# Reshaping a minibinder against a chemotaxis signal transduction protein

The target was a chemotaxis signal transduction protein from Alphaproteobacteria, possibly a single domain of it, and the binder was a 65-residue helical miniprotein.

Target sequence: MIADNANDPIEALTFDLHGETFALEAGLVREVLDLLPETAVPGAPPFVGAVINFRGRVIPLVDLRVAFELDAPPPTIDSRIVVIEHPLDGEPTLIGLRADKVHEVTAIDRAVTEDAPRVGLKWRADFIRFLARRNGDVIVIPDLEQIFAARGQTAVVTPLHPSQS

Starting design: GRIEEFFERLMPITREILMEANEDGGDDGEEDEEEFEERARRDTRTIMRFYRRLFDEELEEEAAA

Here is the predicted structure of the unmutated complex.
Amino acid sequence: MIADNANDPIEALTFDLHGETFALEAGLVREVLDLLPETAVPGAPPFVGAVINFRGRVIPLVDLRVAFELDAPPPTIDSRIVVIEHPLDGEPTLIGLRADKVHEVTAIDRAVTEDAPRVGLKWRADFIRFLARRNGDVIVIPDLEQIFAARGQTAVVTPLHPSQS
Amino acid sequence: GRIEEFFERLMPITREILMEANEDGGDDGEEDEEEFEERARRDTRTIMRFYRRLFDEELEEEAAA
């Protein structure tokens, strides 16, 4: 058993989504690409509104900014696509992720999170595996399994009319 | 929105992307239409697996006779 102070750091690729720092376990990442031409898919939810050609394979392009209800500005010269392999229904699946900037692989110490700030948690907690601190910065480790399993709830706001009178 | 209808909309998109890739590789005639269509269908089915997870129960209601 690993000690509760998390002596077992995670090798992770850090990247930005609209001013917030995120990280994914490096073992999930297959490739980091410059932006590729995207093809919009009419009628698709914004979370996965486009596809790309990755090495002769057409794969979905996911925008995690939608899942985390962040603004999604146009790409810049720093924008990248992070290609990951993640199981869907038990099948390894290639998925492209939009990133506003990709940093480097680094070790993340899981023991650096104090009690999750009750005030600073502005995202869906079920989409987060944990938060980490590194040199005073907060890094979000998303729970891709939960994010990709969310049915009909990809940051789509359903109109509610609780009191109409 | 039916799943089958969405699949039919995604197929031409996949096909066009793959066709552009073939043009860059030249015309040697090794892949016939059947092989090309199977590649397009395979990629489309893989992508559809992802889409079905996002809004599947609402898209499946057209199973009426």

Nothing was measured in a lab: the structures and the verdict on each change came from a computational model of the interface.

The binder sat on two helices. Helix 1 laid F6, L10, I13, T14, I17 and L18 across target T39, V41, A44, N53 and V58. On helix 2, D43 paired with target R57, I47 lay on the V58 strand, F50 filled a hydrophobic pocket, and Y51 and L54 met the loop around target P45.

## 1. F6Y/L18M/F55Y

Binder F6 rested on target V41 and A44, L18 lay on target V58, and F55 grazed target G43. The variant scored far below the starting design. No reliable pose emerged, so contacts could not show whether the added hydroxyls or the more flexible methionine mattered.

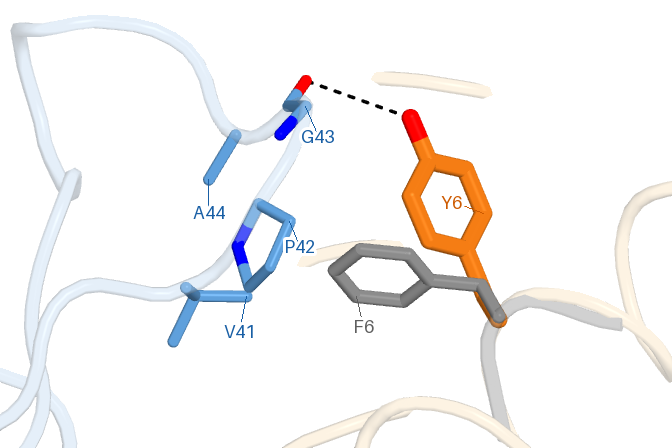
F6Y beside target V41, P42, G43 and A44, with the old side chain gray, the new one orange and target residues blue. Throughout, dashed lines are the polar contacts of just the one model drawn; only those that persist from model to model count as bonds in the text.

## 2. I17T/F55L

Binder I17 sat against target T39, N53 and V58, while F55 was peripheral. This pair scored above the start and became the current lead. T17 hydrogen-bonded to target T39, made a backbone hydrogen bond with N53, and packed on V51, I52 and V58; L55 had no lasting contact. Threonine probably suited this partly polar spot by adding a hydroxyl while staying branched, though it was not tested alone.

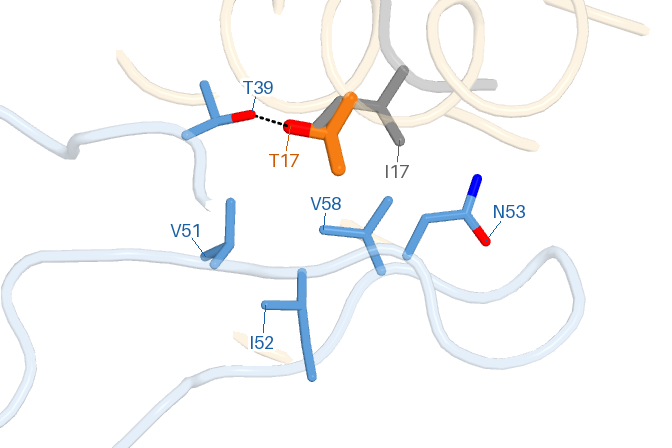
I17T among target T39, V51, I52, N53 and V58.

## 3. F50Y/E61D

Binder F50 was enclosed by target F47, V48, P60, V62, L88, I95 and F148; E61, on helix 3, made no steady contact. The result fell below the current lead. Y50 lost F47, V62 and F148, and D61 remained free, suggesting that the greasy pocket accommodated a hydroxyl poorly.

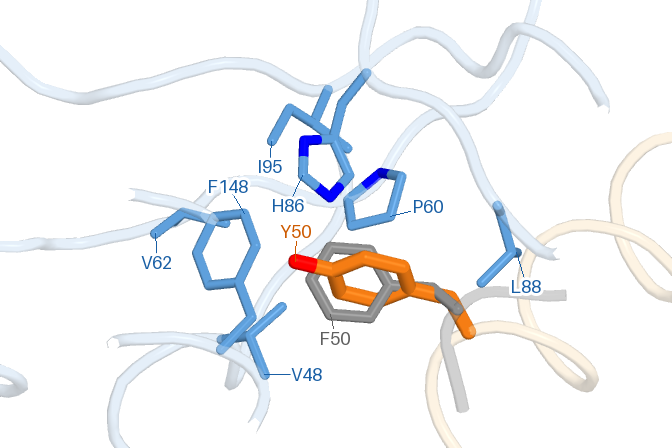
F50Y with target V48, P60, V62, L88, I95 and F148.

## 4. L54F/E57P

Binder L54 touched target P45 and A150, and E57 was clear of the interface. Together the changes scored above the current lead, and both were kept. F54 packed on target P45, F47 and Q153, plausibly because a flat ring fitted well against proline and phenylalanine. P57 made no steady contact, but could have helped by reshaping helix 3.

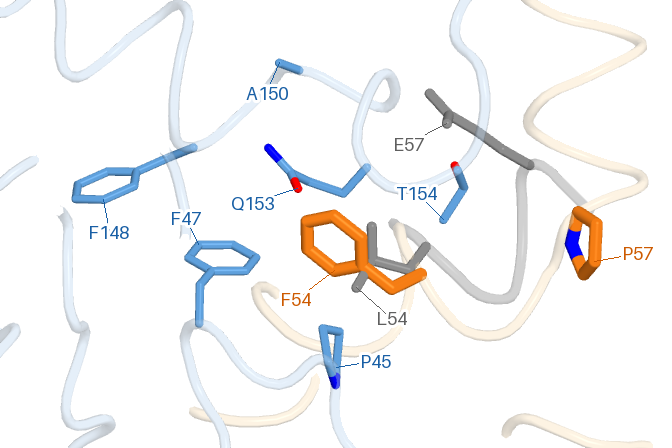
L54F/E57P near target P45, F47 and Q153, with the old binder laid onto the new pose.

## 5. L18D/F54Y

Binder L18 covered target V58, and F54 leaned on target P45, F47 and Q153. This design landed far below the current lead, without a dependable pose. A charge against valine or a hydroxyl among nonpolar rings could each have been costly.

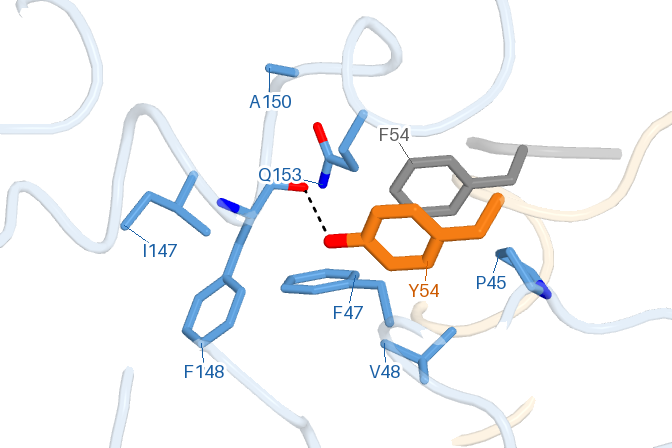
F54Y near target P45, F47, V48 and F148.

## 6. L10T/E62Q/A63L

Of these binder residues, only L10 engaged the target, at V41. The combination scored below the current lead. None of the new side chains held a contact, and binder F6 also slipped off V41. Shortening L10 likely loosened this hydrophobic cluster.

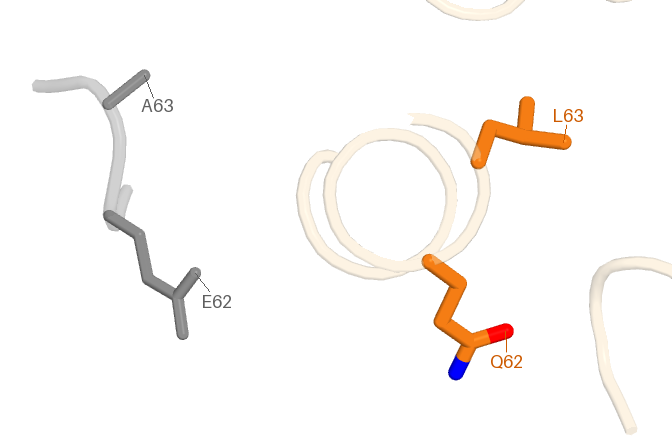
A63L/E62Q, with the old binder laid onto the new pose and no target residue near enough to draw.

## 7. D32A/R39Q/F50L

Binder D32 lay free in a loop, R39 hydrogen-bonded to the backbone of target G56, and F50 occupied its pocket. The variant scored level with the current lead, which stayed. A32 remained free, Q39 only brushed target G56 and R57, and L50 retained P60, L88 and F148. Apparently a smaller hydrophobe sufficed, and the G56 bond was dispensable.

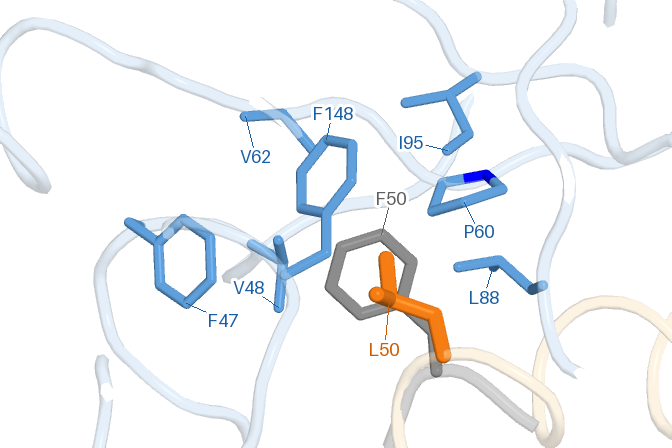
F50L among target F47, V48, P60, V62, L88, I95 and F148.

## 8. I13A/R49G/E60D

Binder I13 packed on target T39 and V41, R49 leaned on target E91, and E60 skimmed target R151 and V156. These changes took the design below the current lead. A13 and D60 made only glancing contact, G49 made none that lasted, and binder Y51 left V41. Lost packing was a likely cause, and glycine may also have destabilized helix 2.

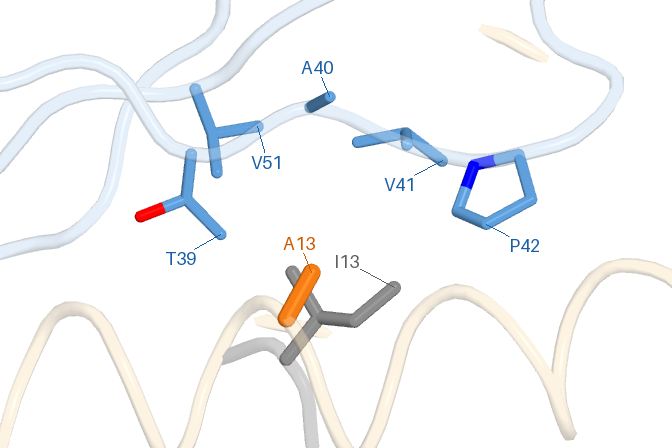
I13A beside target T39, A40, V41, P42 and V51.

## 9. E16Q/D43V

Binder E16 grazed target T39, while D43 packed on target R57 and V58 and hydrogen-bonded to the V58 backbone. The pair scored far below the current lead. Q16 lost its light contact, V43 kept only the V58 packing, and binder T14 and R39 lost their hold on V58 and G56. Valine could neither satisfy the backbone nor complement R57, making D43V the likelier cause.

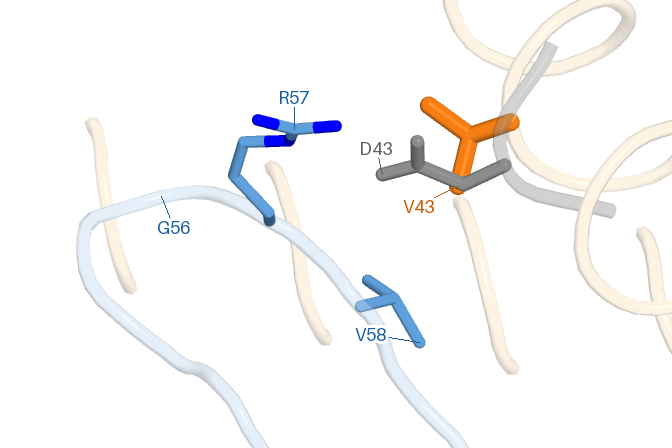
D43V against target G56, R57 and V58.

## 10. E20Q/R39Q/A63S

Binder E20 hydrogen-bonded to target T39 and R39 to target G56; A63 had no steady partner. There was little to separate this variant from the current lead, which was retained. Both glutamines merely brushed the target and S63 stayed free, so these peripheral hydrogen bonds seemed to contribute little.

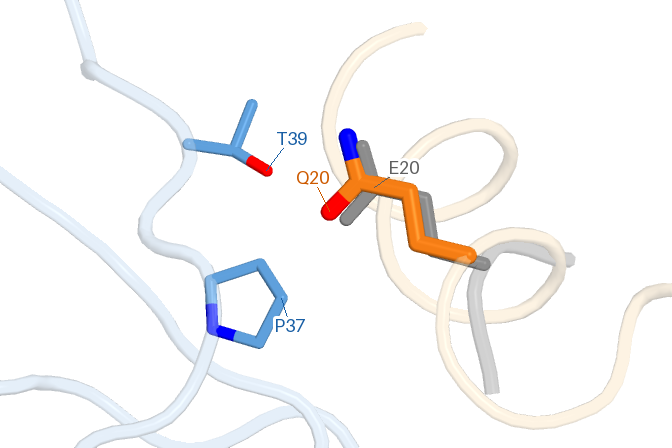
E20Q near target P37 and T39.

## 11. E62A/A63V

Neither of these binder helix 3 residues had a persistent target contact. The design scored on a par with the current lead and was not adopted. The replacements also stayed off the interface, which probably explained the tie.

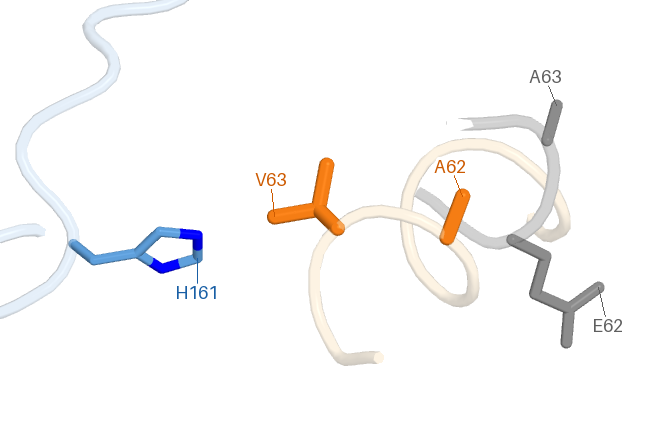
A63V/E62A near target H161, with the old binder laid onto the new pose.

## 12. L18Q/F50W/Y51F

Binder L18 lay on target V58 and F50 in the pocket; Y51 packed on target V41, A44, P45 and V48 and hydrogen-bonded to the V48 backbone. The trio came in far below the current lead, with no trustworthy pose. Glutamine put polarity against valine, tryptophan may have overfilled the pocket, and phenylalanine lacked the hydroxyl. Their effects could not be separated.

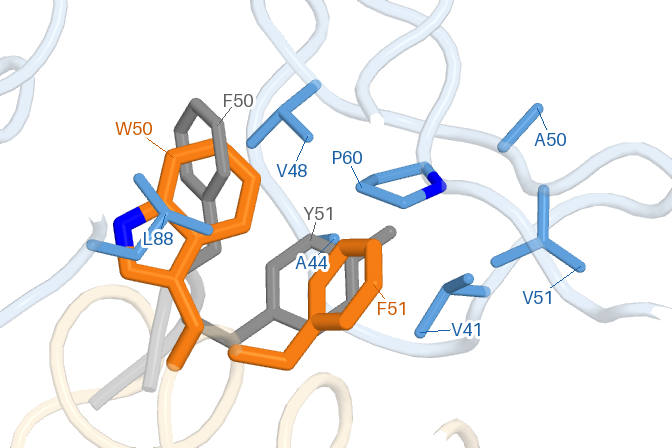
F50W/Y51F with target V41, A44, V48, V51, P60 and L88.

## 13. T14A/I47M/F50L

Binder T14 touched target V58, I47 touched target V58 and P60, and F50 filled the pocket. Scoring above the current lead, this design replaced it. A14 hardly reached V58, M47 spread across V51, V58, I59 and P60, and L50 held P60, L88 and F148. Binder A21 also settled on target N53. Since F50L had been part of a tie in round 7, methionine's longer reach was a plausible, though unisolated, source of the gain.

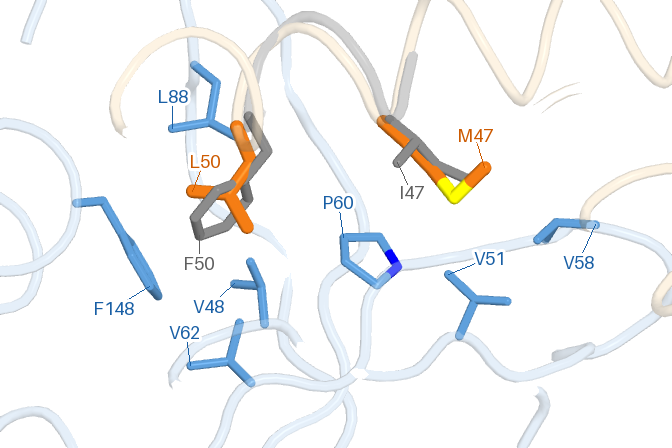
F50L/I47M among target V48, V51, V58, P60, L88 and F148.

## 14. I13F/E16H

Binder I13 rested on target T39 and V41, with E16 just touching T39. The pair scored below the current lead. F13 kept those partners and added P42, while H16 stayed marginal, so the contacts did not explain the drop.

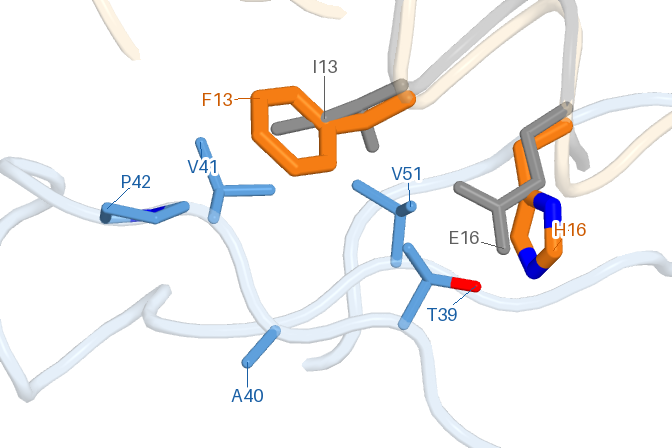
I13F/E16H beside target T39, V41 and P42.

## 15. R9N/R42Y

Binder R9 hydrogen-bonded to the backbone of target P42, and R42 sat near the like-charged target R57. The outcome was about even with the current lead, which remained. N9 lost the bond and Y42 only grazed R57. Relieved repulsion may have offset the loss, or neither mattered much.

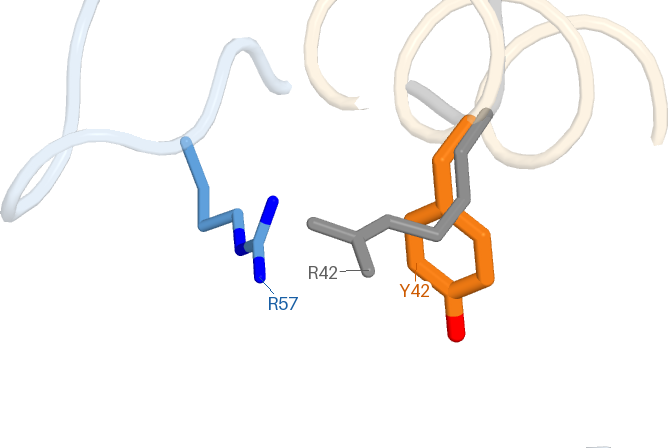
R42Y next to target R57.

## 16. E20R/F54I

Binder E20 skimmed target P37 and T39, and F54 packed on target P45 and F47. This variant roughly matched the current lead and was not carried forward. R20 packed on P37 and hydrogen-bonded to the target E38 backbone, while I54 covered P45, F47 and V48. An aromatic ring thus appeared optional at binder position 54.

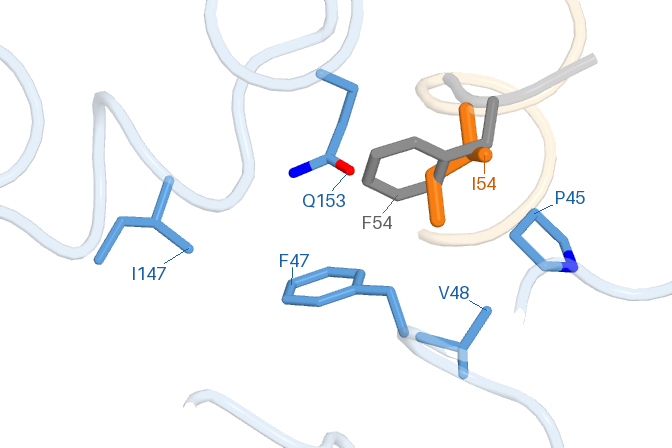
F54I near target P45, F47 and V48.

## What this target wants from a binder

The best design came from round 13 and carried T14A/I17T/I47M/F50L/L54F/F55L/E57P. It scored far above the start, with a confidently predicted interface.

Final design: GRIEEFFERLMPIARETLMEANEDGGDDGEEDEEEFEERARRDTRTMMRLYRRFLDPELEEEAAA

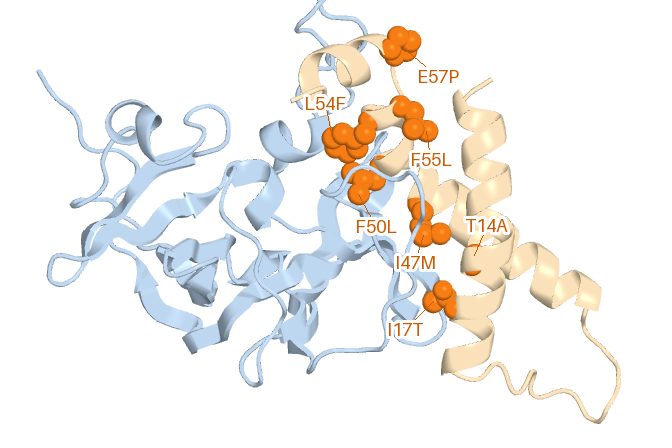
The final complex, with the target pale blue, the binder pale orange and side chains that differ from the start as orange spheres.

The predictions favored hydrophobic coverage with well-placed polar anchors, although every change was tested alongside others. On binder helix 1, they favored F6, L10 and I13 around target V41, threonine at 17 by target T39 and N53, and leucine at 18 on target V58. Every variant replacing L18 lost its reliable pose.

On helix 2, they favored D43 facing target R57 and the V58 backbone, methionine at 47 along that strand, and Y51 bonded to the target V48 backbone. Position 50 accepted leucine or phenylalanine, and position 54 phenylalanine or isoleucine. Binder R52 and R53 formed salt bridges with target D89 in the final model, but were never varied.

The predictions argued against polar or oversized groups at binder positions 50 and 54, shrinking L10, resizing I13, and removing the D43 carboxylate. Peripheral hydrogen bonds and the tip of helix 3 appeared to offer little for predicted binding.